Reshaping a minibinder against a bacterial heptose phosphatase

The target, D,D-heptose 1,7-bisphosphate phosphatase: MPDFLTEIDQSWTLFLDRDGVINKRPPNDYVKSWAEFEFLPGVLEALQIFTKKFRRIIIVTNQQGIGKNIMTPEELQCIHDQLILEVEKSGGRIDAIYFCPDLATRPNSCRKPSVKMAMQAKIDLPEIDLAKSIMAGDTLSDLQFGRNAGMKTVFINTNDSSMPATEYDLNYHSLHAFARAINAND

The starting binder, a 91-residue miniprotein: DERRYRFRFDSDSDRRFRVRSRSRSGDEYETYGRLLRRDRDRDRRRIRFYRGISSGNDESELRAVPRGDEIIFSLRASDVESFSVEPIRPR

Here is the predicted structure of the unmutated complex.
């Protein structure tokens, strides 16, 4: 695969999963409050790097806890307000956050790998060019979301999971490792 | 087919808003955002979004375009019965 890292500039958009990429997944549970949110190592530094490299940084997250009535959209908003506050305090930036509240069993769901969240982002931010965009995620649904949307795909393998190499363009063991790779090619 | 709504913050708020819409089928949706202050002409995005995406309302598109201290909301949807915007007040 051509190494697209040298092509990243201010015409590029970064799409990120949240759980397992930005924050640690609670075992058998959901992040339901800011107290339960734990940044993975190096993520704040990674976002500083991305802020300098990308025109837009977008979170796209499946949040089935809302569909299960385990938390409300307002509680999720509080989590995301605090997330943005901490990222901004560290010198990083997040331009938008999109979530899908659907149960995994819902037909025609907005859940990744559906591209609905990417299409809404392009409506809101018309300068987004999906062909000059990266989806970084830790699950098959993230990688398929990126591919379905015409993006480059980066597998973030935090848990040493098996993933067929045909499903991604690049892989790193953490978001921080990906960010350092982008910074080293500058 | 396209509804437009003008919403204006005063200069002293933290400029957060909640949009609610209701479909003709009775589904209710909400999304959140904040109108950021204009910093430079080159940065056209002045709204940060926290959007829930609806599976059953693929034809509705909510756009929000900042214009000074106003937001121009445009909703293009055949399925929308009602639409409102309200500020989220700071504590």
């Amino acid at each position: 695969m051509p190494d697209f890292l040298t092509e990243i500039d201010q015409s590029w958009t970064l799409f990120l999963d949240r759980d397992g990429v930005i924050n640690k997944r609670p075992p058998n549970d959901y992040v339901k409050s800011w107290a339960e949110f734990e940044f993975l190592p190096g993520v704040l530094e990674a976002l500083q790097i991305f802020t300098k490299k990308f025109r837009r940084i977008i979170i796209v997250t499946n949040q089935q806890g809302i569909g299960k009535n385990i938390m409300t959209p307002e509680e999720l908003q509080c989590i995301h307000d605090q997330l943005i506050l901490e990222v901004e305090k560290s010198g990083g930036r997040i331009d938008a956050i999109y979530f899908c509240p659907d149960l995994a069993t819902r037909p025609n769901s907005c859940r990744k790998p559906s591209v609905k969240m990417a299409m809404q982002a392009k409506i809101d931010l018309p300068e987004i060019d999906l062909a000059k965009s990266i989806m970084a995620g830790d699950t098959l649904s993230d990688l398929q979301f990126g591919r379905n949307a015409g993006m480059k795909t980066v597998f973030i393998n935090t848990n040493d999971s098996s993933m067929p190499a045909t499903e991604y363009d690049l892989n790193y063991h953490s978001l921080h490792a990906f960010a350092r790779a982008i910074n080293a090619n500058d | 087919d396209e509804r437009r709504y003008r919403f204006r913050f005063d200069s002293d708020s933290d400029r957060r808003f909640r949009v609610r819409s209701r479909s003709r089928s009775g589904d209710e949706y909400e999304t959140y955002g904040r109108l950021l202050r204009r910093d430079r002409d080159r940065d056209r995005r002045r709204i940060r979004f926290y959007r829930g995406i609806s599976s059953g309302n693929d034809e509705s598109e909510l756009r929000a375009v900042p214009r000074g201290d106003e937001i121009i909301f445009s909703l293009r949807a055949s399925d929308v019965e009602s639409f409102s915007v309200e500020p989220i007040r700071p504590r």

The site includes a target strand running from Ala96 to Phe99. Around it are a helix carrying Pro73, Glu74, Gln77, His80, Asp81, Ile84 and Glu88, a helical stretch from Lys116 to Asp124, and loop residues such as Asp95, Pro101, Arg106 and Cys110.

Nothing here is measured in a lab: every structure and every outcome is computed. Each step makes one or more swaps in the working design, the best binder so far, and is compared with it. We begin with the starting binder, which has no reliable modelled position on the target.

Step 1. Do Asp43→Trp in a binder loop, plus Glu61→Arg and Leu62→Glu in its fifth strand, help or hurt?

Prediction: they hurt. The swaps expose a large aromatic, reverse a charge and put an acid in place of a hydrophobic residue. Neither version docks convincingly, so contacts cannot explain the decline. The working design stays as it is.

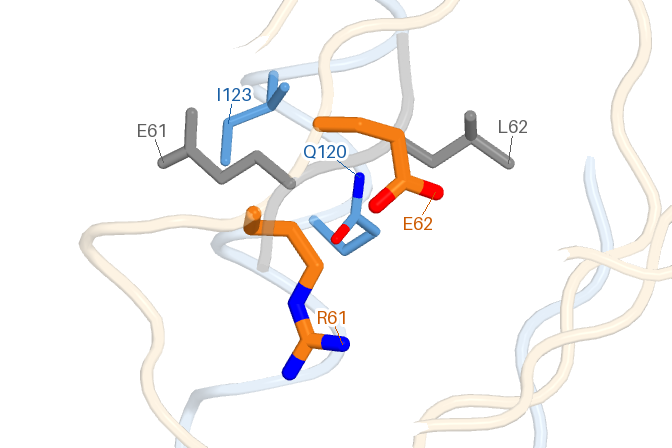
Leu62→Glu and Glu61→Arg near target Gln120 and Ile123, with old side chains gray, new ones orange and target residues blue. The close-ups each come from a single predicted structure, whose polar contacts are dashed; only those that persist from model to model count as bonds in the text.

Step 2. Do Arg48→Tyr in the fourth strand and the loop swaps Asp43→Arg and Gly56→Leu impair binding?

Prediction: yes, binding is impaired. Position 48 loses its charge and position 56 its glycine flexibility, but with the placement still uncertain we cannot single out a cause. All three are dropped.

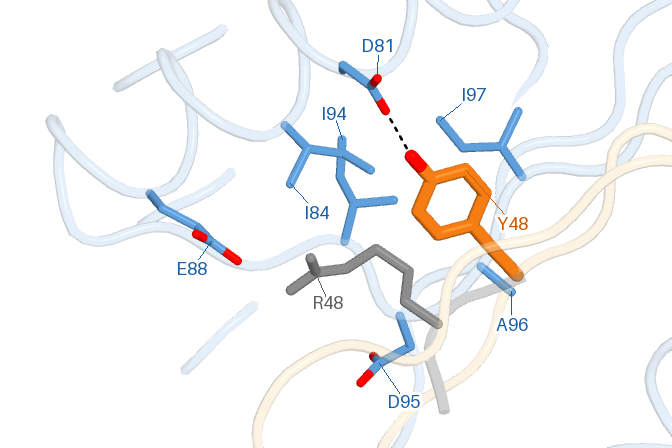
Arg48→Tyr with target Asp81, Ile84, Glu88 and Ile94 to Ile97.

Step 3. What do you think: do Arg18→Lys in the second strand and Arg63→Trp in the fifth make the binder stick better?

Prediction: no, they make binding worse. The first keeps a positive charge, while the second trades one for a bulky ring. There is no dependable interface to read, and we discard both.

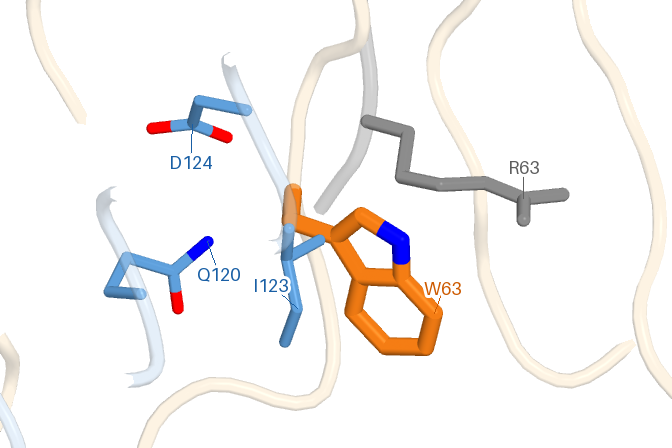
Arg63→Trp with target Gln120, Ile123 and Asp124.

Step 4. Do Phe49→Asp and Ile53→Phe in the fourth strand, together with Glu61→His, help or hurt?

Prediction: they hurt. One aromatic ring leaves the fourth strand and another arrives further along. The binder remains without a settled position, so the cause is open and none of the three is kept.

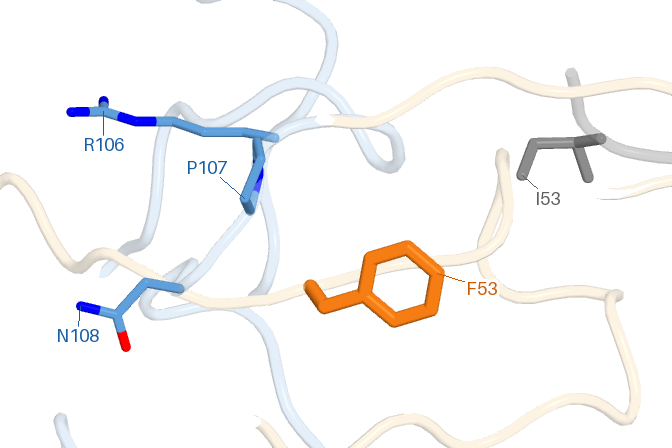
Ile53→Phe with target Arg106, Pro107 and Asn108, the old binder laid onto the new pose.

Step 5. Does Ile53→Lys on its own impair binding?

Prediction: yes, it does. Here the loss belongs to one swap, which replaces a branched hydrocarbon with a long, charged side chain. No trustworthy contacts tell us why that matters. Ile53 stays.

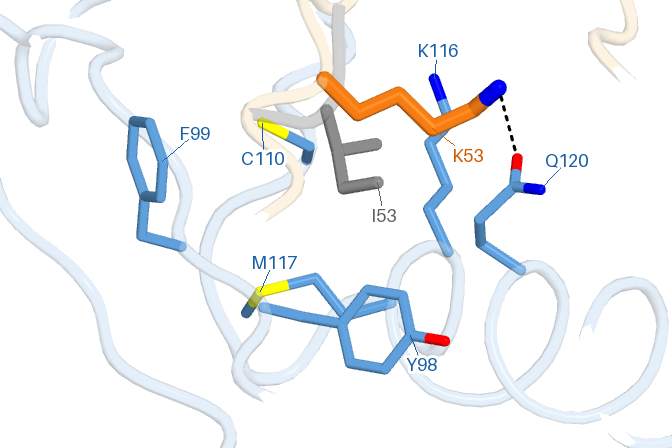
Ile53→Lys with target Tyr98, Phe99, Cys110, Lys116, Met117 and Gln120.

Step 6. Would you expect Arg63→Phe to make the binder stick better?

Prediction: no, it makes binding worse. As in step 3, an aromatic replaces this arginine, now with no other swap to share the blame. The position may suit rings poorly, though neither model places the binder well enough to show it. We keep Arg63.

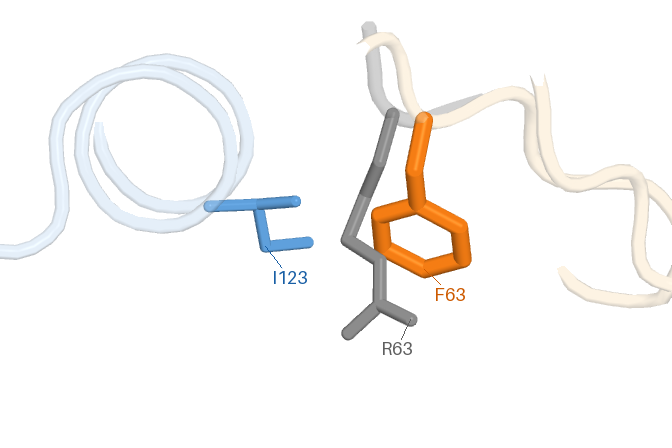
Arg63→Phe with target Ile123.

Step 7. Does Asp43→Lys help or hurt?

Prediction: neither. Reversing the charge at this loop position changes little, and the binder is still unplaced. That hints that the companion swaps mattered in steps 1 and 2, although lysine cannot speak for tryptophan or arginine. The working design is unchanged.

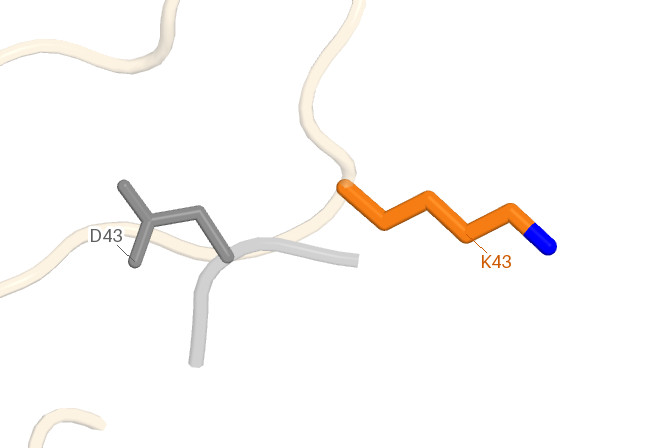
Asp43→Lys, the old binder laid onto the new pose, with no target residue close enough to draw.

Step 8. Does Phe49→Tyr impair binding?

Prediction: no, binding is left about as it was. Tyrosine keeps the ring and adds only a hydroxyl, which may be why it is tolerated. No firm docking emerges, and Phe49 remains.

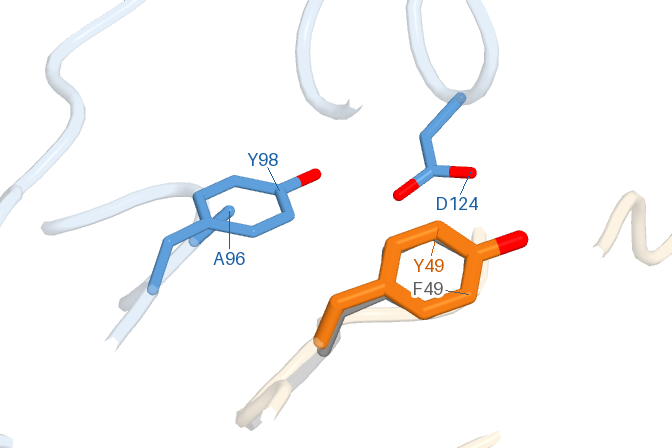
Phe49→Tyr with target Ala96, Tyr98 and Asp124.

Step 9. How about Arg63→Lys: does it make the binder stick better?

Prediction: no, binding stays roughly where it was. Set beside the phenylalanine and tryptophan variants, this suggests that position 63 prefers a flexible, positive side chain, though we have no reliable contacts to confirm it. The swap is not carried forward.

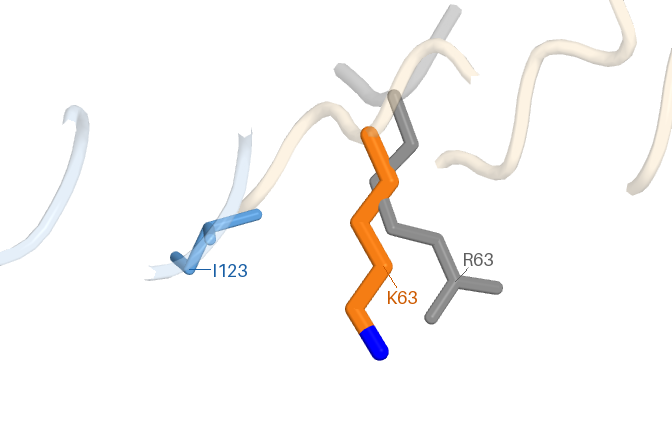
Arg63→Lys with target Ile123.

Step 10. Do Phe49→Ala and Glu61→Ile help or hurt?

Prediction: they hurt. Both variants that remove the ring at 49 fare worse, while tyrosine is tolerated. But both also replace Glu61, as does step 1, so either position could be responsible. The placement stays uncertain, and we drop the pair.

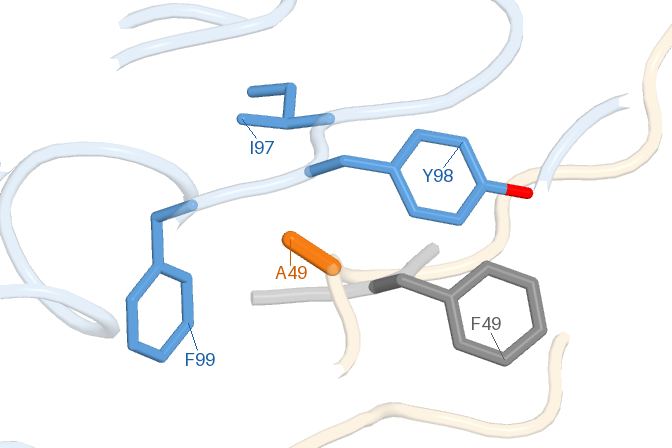
Phe49→Ala with target Ile97, Tyr98 and Phe99, the old binder laid onto the new pose.

Step 11. Does Gly52→Arg, in the fourth strand, impair binding?

Prediction: no, it improves binding. The binder now takes a credible position, with Arg52 resting against target Phe99 and Pro101. Glycine has no side chain to offer and tends to destabilize strands, so arginine plausibly both steadies the strand and supplies packing surface. This becomes the working design.

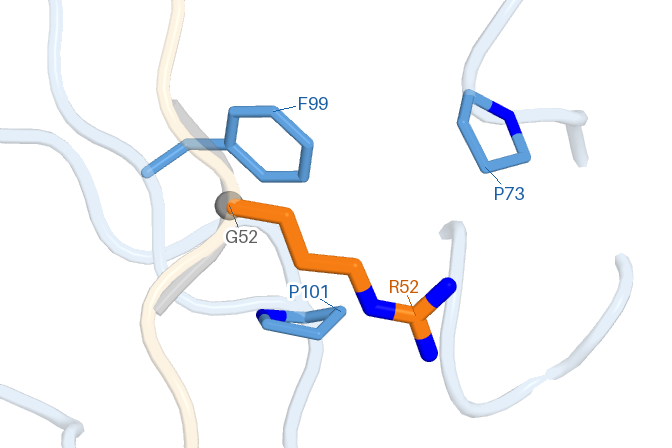
Gly52→Arg with target Pro73, Phe99 and Pro101.

Step 12. Do you think Tyr50→Gln in the fourth strand and Ser54→Pro in the following loop make the binder stick better?

Prediction: yes, by a large margin. Tyr50 lies against target Gln77, His80, Ile84 and Ile97. The slimmer Gln50 keeps the Gln77 contact and hydrogen bonds to Asp81, so an amide may suit this partly polar helix face better than a ring.

Pro54, like the serine, only grazes target Cys110 and Lys116, but it may stiffen the loop. Elsewhere, binder Arg48 comes to rest on target Asp95, and binder Ser55 loses a hydrogen bond to target Arg106. We cannot divide the credit between the swaps, and both are kept.

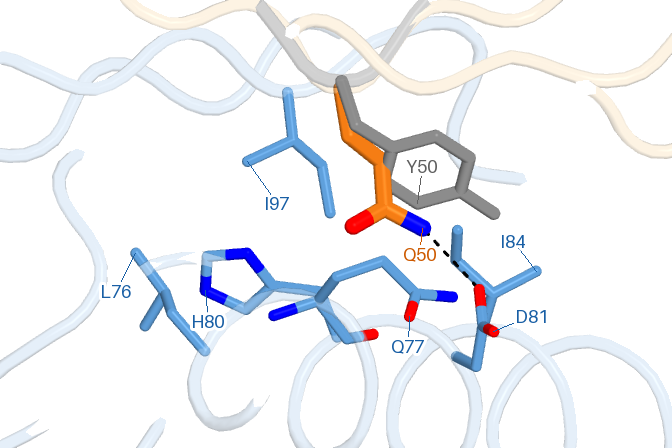
Tyr50→Gln with target Gln77, His80, Asp81, Ile84 and Ile97.

Step 13. Do Ser21→Tyr, Glu30→Phe and Arg51→Ala, in the second, third and fourth strands, help or hurt?

Prediction: they help. That may surprise you, because Arg51 pairs its backbone with target Ile97 and Phe99, lies against Tyr98 and Gln120, and forms a salt bridge with Asp124. Ala51 simply packs against Phe99. But the binder shifts: Arg52 gives up its packing on Phe99 and Pro101 and makes backbone hydrogen bonds with Ile97. The strand seems to slide so that one arginine takes the other's place.

Glu30 only brushes target Pro73 and Glu74, whereas Phe30 sits on Pro73, replacing an acid near an acid with nonpolar contact. Position 21 has no lasting target contact either way. Binder Asp27 gains a salt bridge with target Arg106, and Gln50 trades packing on Gln77 for a backbone hydrogen bond involving His80. All three swaps go forward, their separate effects unknown.

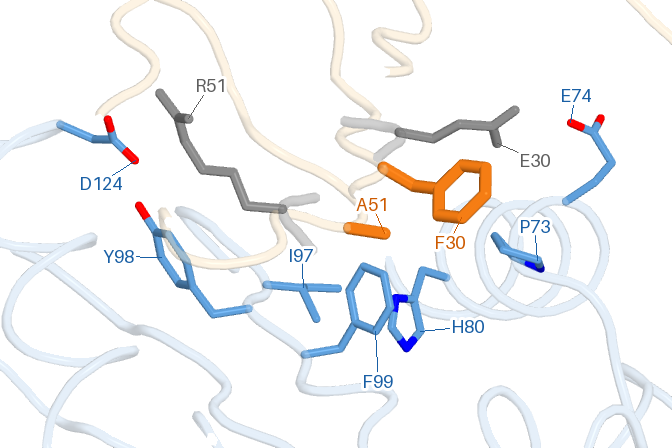
Arg51→Ala and Glu30→Phe with target Pro73, Glu74, Ile97, Tyr98, Phe99 and Asp124.

Step 14. Do Ile53→Asn and Ser55→Thr impair binding?

Prediction: no, they improve it. Asn53 lies against target Phe99 and Pro101 just as isoleucine does, and Thr55 preserves serine's backbone and side-chain hydrogen bonds to target Gln120. Binder Gly56 adds a backbone hydrogen bond to Gln120, while Pro54 stops packing against it. The loop may be better seated, but the contacts explain little. Both swaps join the working design.

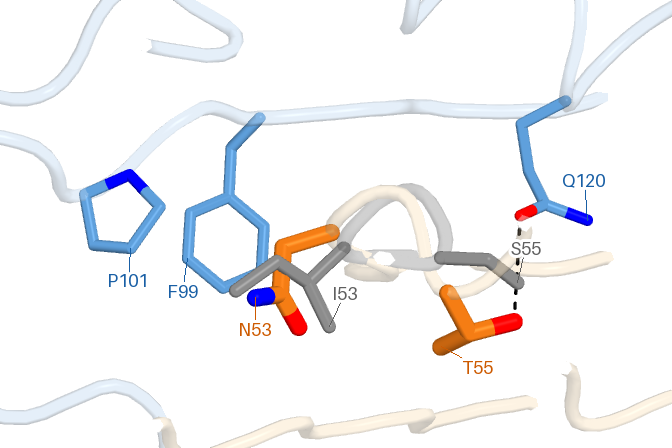
Ile53→Asn and Ser55→Thr with target Phe99, Pro101 and Gln120.

Step 15. What is your view: do Phe30→Arg, Ala51→Phe and Arg52→Val make the binder stick better?

Prediction: no, they make binding far worse. The binder no longer docks reliably. In the working design, Phe30 covers target Pro73 and Phe99, and Ala51 fits against Gln77 and Phe99. Arg52 pairs its backbone with Ile97 and Phe99, packs along Tyr98 and Gln120, and forms a salt bridge with Asp124.

Arginine at 30 puts charge on a nonpolar patch, phenylalanine at 51 may crowd its neighbors, and valine at 52 cannot make the salt bridge. Any of these could contribute, and all are rejected.

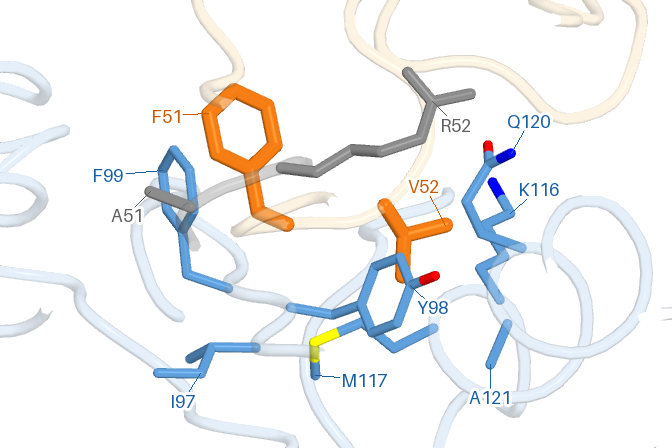
Arg52→Val and Ala51→Phe with target Ile97, Tyr98, Phe99 and Gln120, the variant laid onto the earlier design's pose.

The best design is the one from step 14, predicted to bind far better than the start, with a confidently modelled interface. It carries Ser21→Tyr, Glu30→Phe, Tyr50→Gln, Arg51→Ala, Gly52→Arg, Ile53→Asn, Ser54→Pro and Ser55→Thr.

Its sequence: DERRYRFRFDSDSDRRFRVRYRSRSGDEYFTYGRLLRRDRDRDRRRIRFQARNPTGNDESELRAVPRGDEIIFSLRASDVESFSVEPIRPR

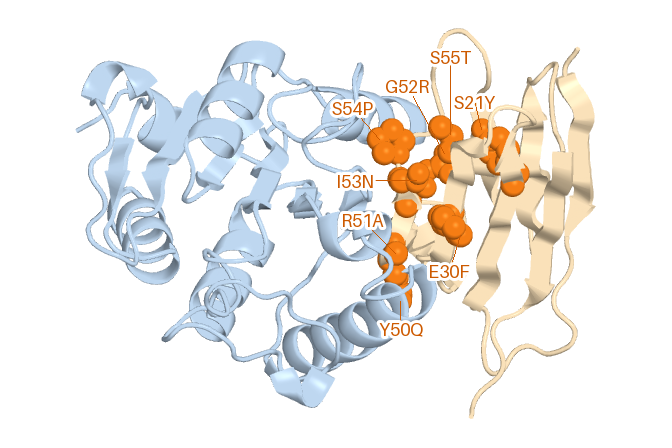
The whole final complex, target pale blue and binder pale orange, with side chains that differ from the start as orange spheres.

So what does this target want? The predictions favor a binder strand that pairs with the target's own, here through the backbones of binder Phe49 and Arg52 against target Ile97 and Phe99. Along that strand they favor an amide at 50 for target Gln77 and Asp81, a small residue at 51, and a long, positive side chain at 52 to reach target Asp124. Binder Phe30 and Asn53 flank target Phe99. In the next loop, Pro54 packs against target Cys110, Lys116 and Met117, while Thr55 and Gly56 hydrogen bond to Gln120.

Around this core, the modelled interface matches charges. Binder Arg18 and Arg20 meet target Glu74, Arg16 meets Asp81, Arg46 meets Asp95, Arg48 meets Glu88, and Asp27 meets Arg106.

The predictions argue against glycine at 52 and, at least in the starting binder, lysine at 53 or phenylalanine at 63. Less certainly, since these swaps come only in groups, they discourage removing the ring at 49, or combining a positive charge at 30, bulk at 51 and a short, uncharged residue at 52.